The surface covered by this binder lies mostly within the first thirty residues of a sequence from DNA polymerase delta subunit 3 of Spirurina nematodes, possibly a single domain of that protein. It comprises a methionine-containing tip, a helix bearing acidic side chains, a partly hydrophobic loop, and a second helix displaying tyrosine, arginine and histidine.

The target sequence is: MVMGRRDILETVLFDSELIVTVGYLSRHADIPIDDAKELVFDVVGNKDKANVHAVYLLSGEMNDERCEGDQRCNKPAQCRRVQLVREKNLDAIRHKYRTVDTCEIFCLHSKPIKL

The starting binder is an antibody Fv: VH: QVQLVQSGAEVKKPGSSVKVSCKASGGSSKARTASWVRQAPGQGLEWMGWIFISKGKTNYAQKFQGRVIITADESSNTAYMELNSLKSEDTAVYYCAKPGVIKQYISGYYNPVLTFIWGQGTMVTVSS VL: DIVLTQTPLSLPVSLGDQASISCRSSQSLLDSDGNSNLHWYLQKPGQSPKLLIYKASNRESGVPDRFSGSGSGTDFTLKISRVEAEDLGVYFCSQLDLSLRATFGAGTKLELK

Predicted structure:
Amino acid sequence: MVMGRRDILETVLFDSELIVTVGYLSRHADIPIDDAKELVFDVVGNKDKANVHAVYLLSGEMNDERCEGDQRCNKPAQCRRVQLVREKNLDAIRHKYRTVDTCEIFCLHSKPIKL
Amino acid sequence: QVQLVQSGAEVKKPGSSVKVSCKASGGSSKARTASWVRQAPGQGLEWMGWIFISKGKTNYAQKFQGRVIITADESSNTAYMELNSLKSEDTAVYYCAKPGVIKQYISGYYNPVLTFIWGQGTMVTVSS
Amino acid sequence: DIVLTQTPLSLPVSLGDQASISCRSSQSLLDSDGNSNLHWYLQKPGQSPKLLIYKASNRESGVPDRFSGSGSGTDFTLKISRVEAEDLGVYFCSQLDLSLRATFGAGTKLELK
């Protein structure tokens, strides 16, 4: 009897307490990266996610308040950032971006981690 | 870290049954799986079966099909292995195990090591 | 199904001897990252198995450097450069992947002559 990929993901998250990156899941479950992204997104959206947490990869152009009001600030939109953001902080940090290029799950975990 | 604590040693007569328990503690959530492995004296490890607890699905090794029943109580975080119609060749140490991880880093190259976390073992002796 | 075949099944030694144990897999154990998912355990009498070597060649923390693992894909070797009394017991090779089914070799008993 073969476990489904969702069952495997939940087992390694909760039994192994594995930090599951999307890349690791794609390589070791032998599925396309976009399918791995959908799988982790579905697990986060499930009501069983009480003990699962996401870390997001967020990239884009930041609001540059140092340029506001200064006519000689001729920097192009150079305040670009790539960062890992815990799920609980995502809304607050996302509001600091003028444009968001990427906002996708980087990894899932069930046990607290340090970033 | 997760710990697996098994019930104590048992002495049984041929034809009877044994039920060994395995309680998981110290993890961040309830156990999702449990595996059972035995080792007869002087012999290697022998996989018996496995349960996916939330769905109640089991998978048994062909050798034990019809004699082994693996169950779990999700509320107490405890798995059970019952072996029926005991014979003297069932004398062994019975281990519960669950998947674990060693060596996980999220900076640089990420390639964790999957392994088993083992219970302390339960000696079952079958004799007349 | 993966089959792990260990040789020898019994290895009598004197203290101070070099010991060498072989494990052969019926299928390649290389993962997509180029690591071999082959692990070595030592089981001392009355104890559960303890990890010695993971992914073919990496010593677990606290394992003396007289233990070394080598090999890749299907053929693997565990070597003990100088056997000590505490090294006696049964050595198993094993694999575990995301299917979560473990496979074990039959074991090699390291014992005094």

Binder residues are marked HC (heavy chain) or LC (light chain), and unmarked residues belong to the target. Numbering runs sequentially along each chain. All structures and binding effects here are computed, not measured. Each step is compared with the reference, the best design so far, which is initially the starting Fv.

When L to V at HC position 114 is introduced into the reference, predicted binding is greatly weakened. The leucine only grazes S16 and Y24, yet the variant cannot be placed reliably on the target. Such slight contacts do not explain the loss, though the leucine may help shape CDR-H3.

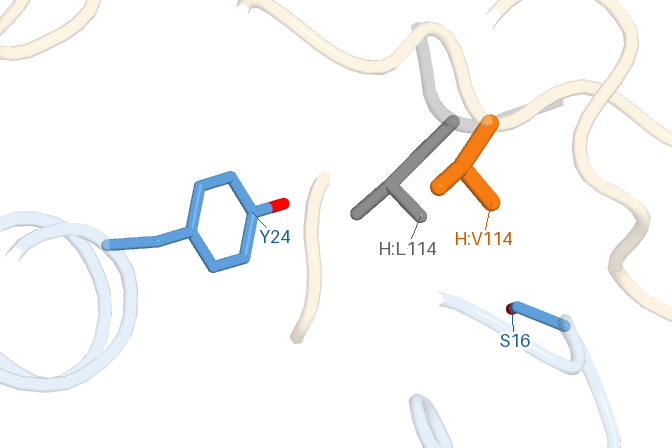
L to V at HC position 114 beside S16 and Y24, with the old side chain gray, the new one orange and target residues blue. Only one of the repeated predictions is pictured each time, with dashes for its possible hydrogen bonds; the text follows the consensus of the predictions, so the two can differ.

Pairing S to R at HC position 29 with Q to R at HC position 104 appears highly detrimental to modelled binding. In the reference, HC S29 rests against N51, while HC Q104 lies on L18 and I19 and hydrogen-bonds to the backbone of E17 and I19. No dependable complex emerges for the variant. Arginine may be a poor substitute for an amide fitted to backbone, but either change could be responsible.

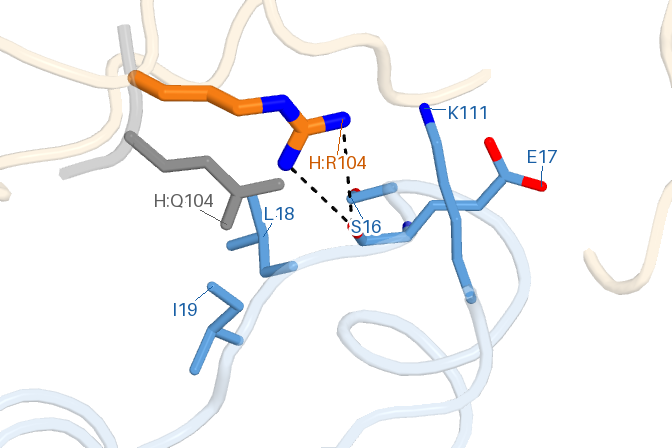
Q to R at HC position 104, with target residues E17, L18 and I19.

With F to Y at HC position 52, predicted affinity decreases sharply. The phenylalanine lies against M3 and D7, whereas the tyrosine variant has no well-defined binding mode. Since only a hydroxyl is added, this site may lack room or a partner for a polar ring tip.

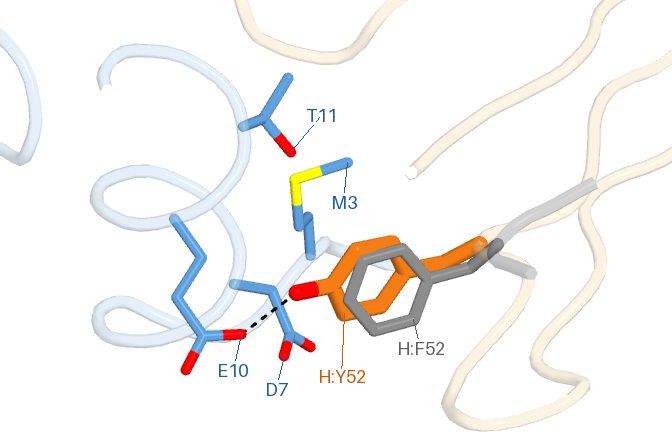
F to Y at HC position 52, among target residues M3, D7, E10 and T11.

When G to V at HC position 100 and D to E at LC position 33 are introduced, computed binding is weakened. HC G100 just brushes S16, and LC D33 forms a salt bridge with R27 and a hydrogen bond with H28. The variant's placement is uncertain. Valine could restrict the loop, or the longer glutamate could misplace its charge.

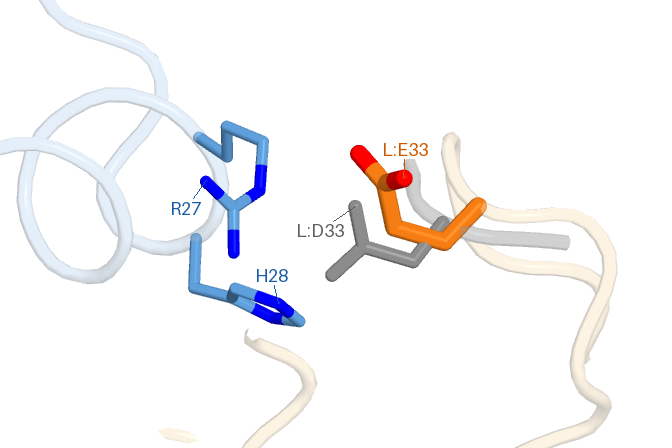
D to E at LC position 33 near R27 and H28, with the variant laid onto the reference's pose.

G to Q at HC position 100 appears detrimental to predicted binding. Where glycine scarcely meets S16, glutamine rests against it and hydrogen-bonds to its backbone and to E17. Further hydrogen bonds link HC S29 and HC V101 to the backbone of F14 and S16, respectively. These gains do not explain the outcome. Both variants that replace this glycine fare worse, so its conformational freedom may matter more than added contacts.

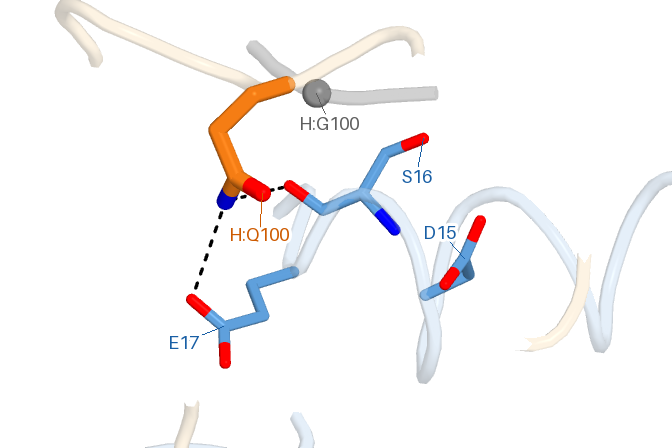
G to Q at HC position 100, beside target residues D15, S16 and E17.

For the variant combining R to H at HC position 32, F to A at HC position 52, P to L at HC position 99 and Y to D at HC position 110, predicted affinity decreases greatly. In the reference, HC R32 engages F14 and D15, HC F52 covers M3 and D7, and HC P99 makes only glancing contact. HC Y110 lies against I19, T21 and Y24 and hydrogen-bonds to the I19 backbone. The variant finds no reliable position, plausibly because those aromatic rings are lost, although no change is isolated.

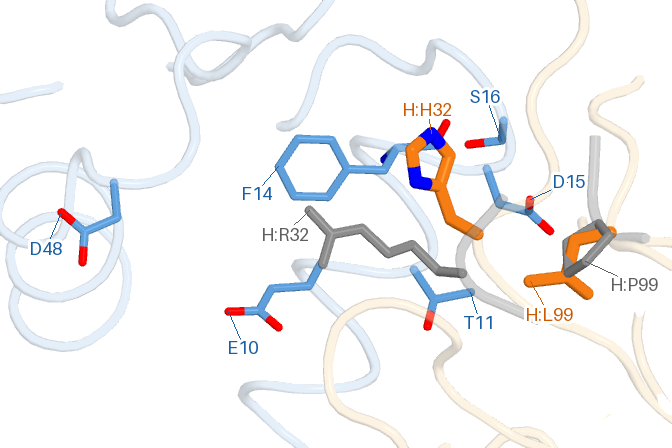
R to H at HC position 32 and P to L at HC position 99, near T11, F14, D15 and S16.

When R to Y at LC position 101 is introduced, predicted binding is improved. Arginine hardly reaches M1, but tyrosine settles against it, while HC I106 loses contact with I19. An aromatic face suits methionine's polarizable side chain, which may account for the gain. This variant becomes the reference.

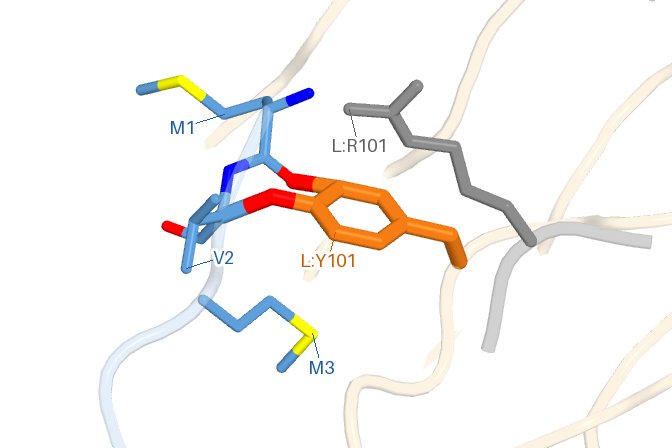
R to Y at LC position 101, with target residues M1, V2 and M3.

Together, S to Y at HC position 29, A to P at HC position 31, Q to P at HC position 104 and Y to I at LC position 101 appear very detrimental to computed binding. HC S29 and HC A31 touch the target only lightly, whereas HC Q104 bonds to the E17 and I19 backbone and LC Y101 covers M1. The new contacts cannot be assigned with confidence. Proline lacks glutamine's side-chain amide and could distort either loop, but the cause remains unresolved.

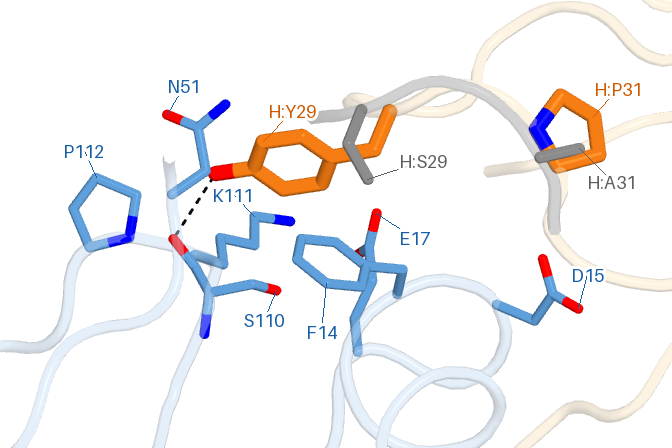
S to Y at HC position 29 and A to P at HC position 31, near F14, D15 and E17.

With T to V at HC position 33, expected affinity decreases steeply. Threonine contacts T11 and hydrogen-bonds to D15 through both backbone and side chain; the valine variant yields no trustworthy complex. Valine is nearly the same shape, with a methyl in place of the hydroxyl, so the side-chain bond to D15 is probably important.

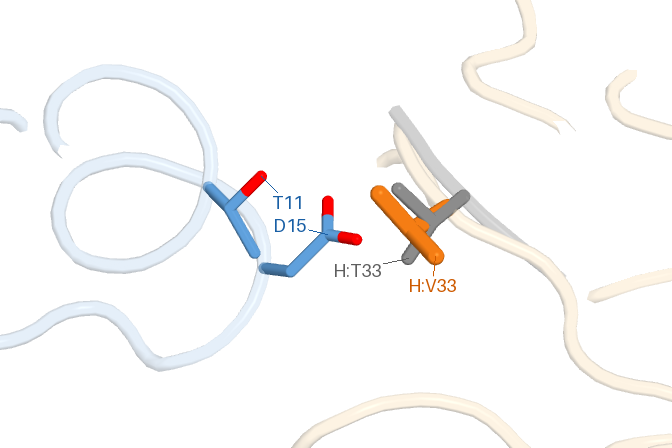
T to V at HC position 33, beside target residues T11 and D15.

When the reference receives S to A at HC position 28, R to L at HC position 32, P to A at HC position 112 and L to Y at HC position 114, modelled binding is severely weakened. Beforehand, HC S28 hydrogen-bonds to E17, HC R32 lies along T11, F14 and D15, and HC P112 nestles against L18 and Y24, with HC L114 nearby. Afterwards the binding geometry is unclear. A lost hydroxyl, looser packing and crowding could each contribute.

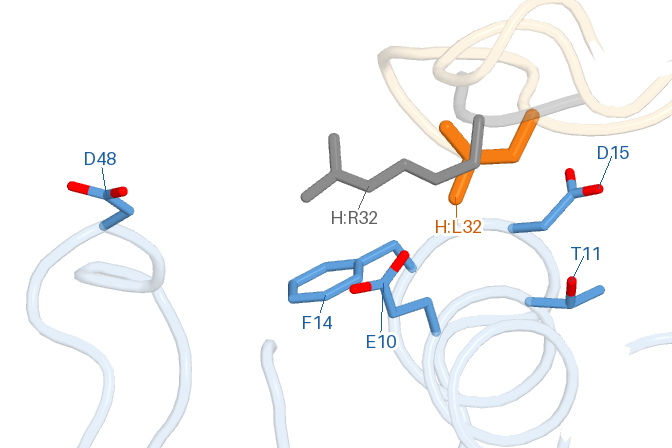
R to L at HC position 32, with target residues E10, T11, F14 and D15.

S to R at HC position 54 with K to R at HC position 55 appears detrimental to predicted binding. HC S54 has no lasting contact, and its replacement merely skims D48. HC R55 keeps lysine's salt bridge to D7 and adds E10, but approaches the positive R6. HC K57 also pairs with D7. The charge and bulk of two adjacent arginines may outweigh the new bridges.

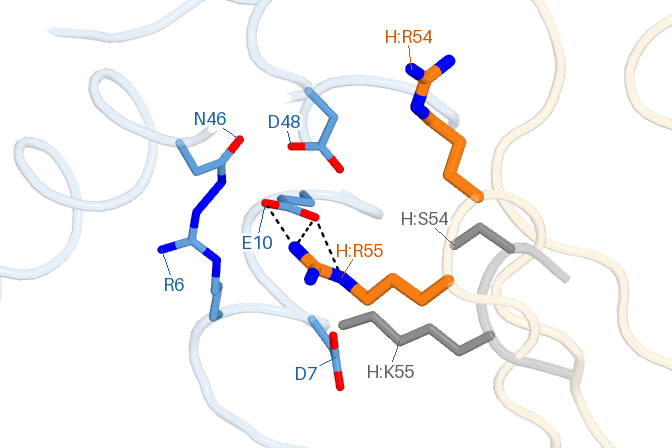
S to R at HC position 54 and K to R at HC position 55, near R6, D7, E10 and D48.

For the variant with R to W at HC position 32, N to A at HC position 59, N to D at LC position 37 and S to R at LC position 99, predicted affinity is roughly maintained. Tryptophan preserves contact with F14 and the backbone hydrogen bond to D15, trading T11 for E10 and K49. HC A59 largely withdraws from M1, LC R99 reaches A29, and LC position 37 still has no steady partner. Gains and losses may cancel, and the reference stays.

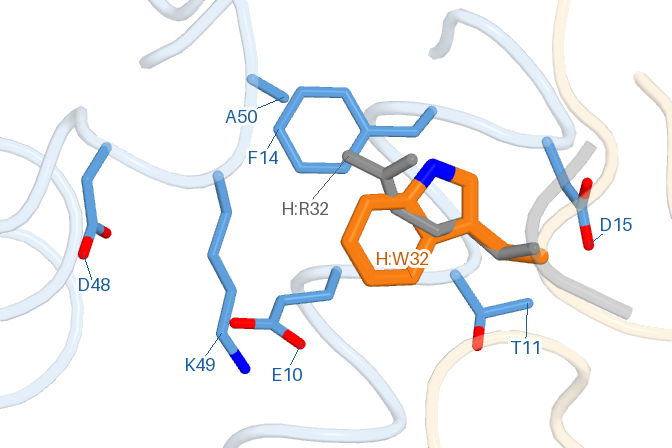
R to W at HC position 32, among target residues E10, F14, D15 and K49.

When V to H at HC position 101 and P to Y at HC position 112 are introduced, modelled binding is greatly weakened. In the reference, HC V101 rests on S16 and HC P112 fits against L18 and Y24. The variant has no convincing placement. Both replacements are larger and may crowd this patch, and losing proline could also reshape CDR-H3, but their effects cannot be separated.

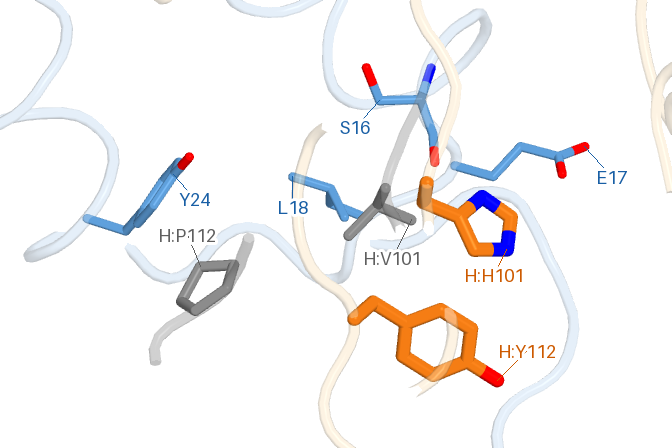
V to H at HC position 101 and P to Y at HC position 112, near S16, E17, L18 and Y24.

Combining P to Q at HC position 99, S to G at LC position 32, L to K at LC position 98 and Y to I at LC position 101 appears beneficial to computed binding. Unlike proline, HC Q99 hydrogen-bonds to S16 through backbone and side chain. LC K98 retains H28 and A29, exchanging Y24 and L25 for I8. LC G32 gives up a hydrogen bond to R27, and LC I101 hardly meets M1. Elsewhere, HC R32 bridges to E10 and HC K57 to D7, while HC K98 and HC Q104 lose bonds to the D15 and E17 backbone. The S16 bonds are a plausible but unproven source of the gain. All four changes pass into the reference.

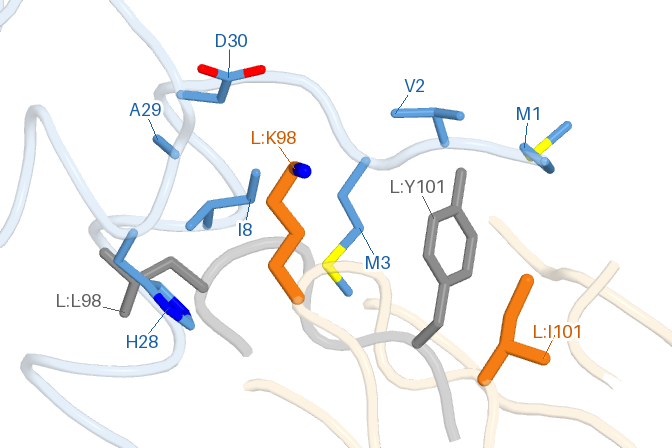
L to K at LC position 98 and Y to I at LC position 101, with target residues M1, I8, H28 and A29.

With S to P at HC position 54 and K to R at HC position 55, predicted affinity increases. Proline, like serine, only grazes E10. Arginine bridges to both D7 and E10 where lysine reaches D7 alone, and it lies against R6 despite their like charges. HC R32 meanwhile loses its bridge to E10. The same change at HC position 55 fares worse beside HC R54, so a compact, uncharged neighbor that stiffens the loop may suit it better, although the reference also differs between the two steps. Both changes are kept.

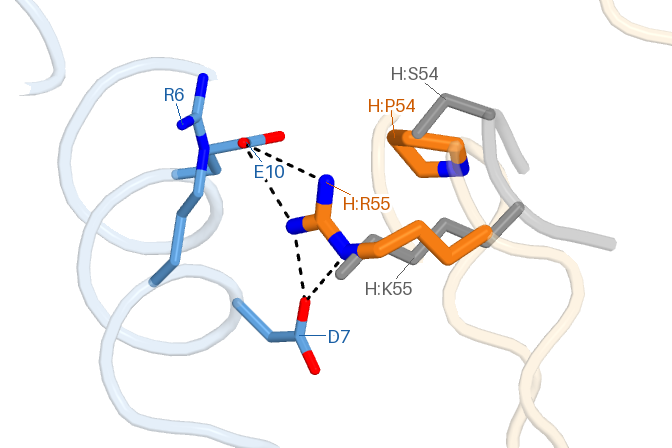
S to P at HC position 54 and K to R at HC position 55, near R6, D7 and E10.

This variant is the best design overall, with a confidently modelled interface and far better predicted binding than the start. It differs from the starting Fv by HC P54, HC R55, HC Q99, LC G32, LC K98 and LC I101.

The final sequence is: VH: QVQLVQSGAEVKKPGSSVKVSCKASGGSSKARTASWVRQAPGQGLEWMGWIFIPRGKTNYAQKFQGRVIITADESSNTAYMELNSLKSEDTAVYYCAKQGVIKQYISGYYNPVLTFIWGQGTMVTVSS VL: DIVLTQTPLSLPVSLGDQASISCRSSQSLLDGDGNSNLHWYLQKPGQSPKLLIYKASNRESGVPDRFSGSGSGTDFTLKISRVEAEDLGVYFCSQLDKSLIATFGAGTKLELK

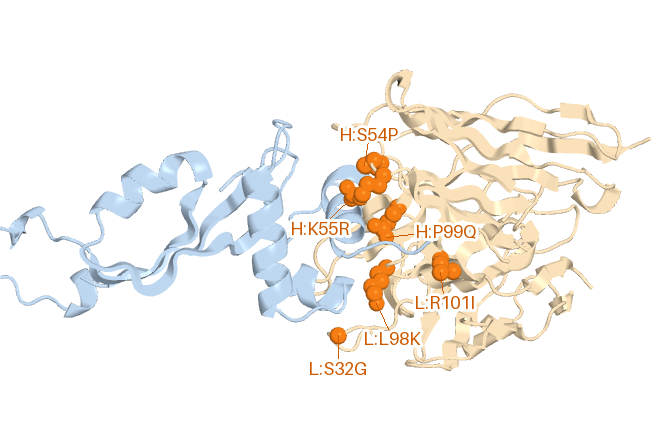
The whole final complex, with the target pale blue, the binder pale orange and side chains that differ from the start as orange spheres.

The predictions favor a binder that meets the target's acidic helix with positive charges and hydrogen-bond donors. HC R55 and HC K57 pair with D7, the former also with E10, while HC K98 and the hydroxyl of HC T33 hold D15. HC Q99 and HC S28 extend these polar contacts to S16 and E17, and HC Q104 and HC Y110 bond to the I19 backbone. On the second helix, R27 takes an acidic partner, LC D33. Nonpolar contact comes from HC W50, HC F52 and LC L100 around M3, and from HC Y110 and HC P112 around Y24. At LC position 101, tyrosine is favored over arginine, while isoleucine is supported only as part of a combination.

Single changes argue against adding a hydroxyl to HC F52, removing one from HC T33, shortening HC L114 or replacing HC G100 with glutamine. Replacing HC Q104, HC Y110 or HC P112 also looks risky, though that evidence comes only from combined changes. Extra contacts alone do not ensure better predicted binding, and even residues that scarcely reach the target may be needed to keep the loops in shape.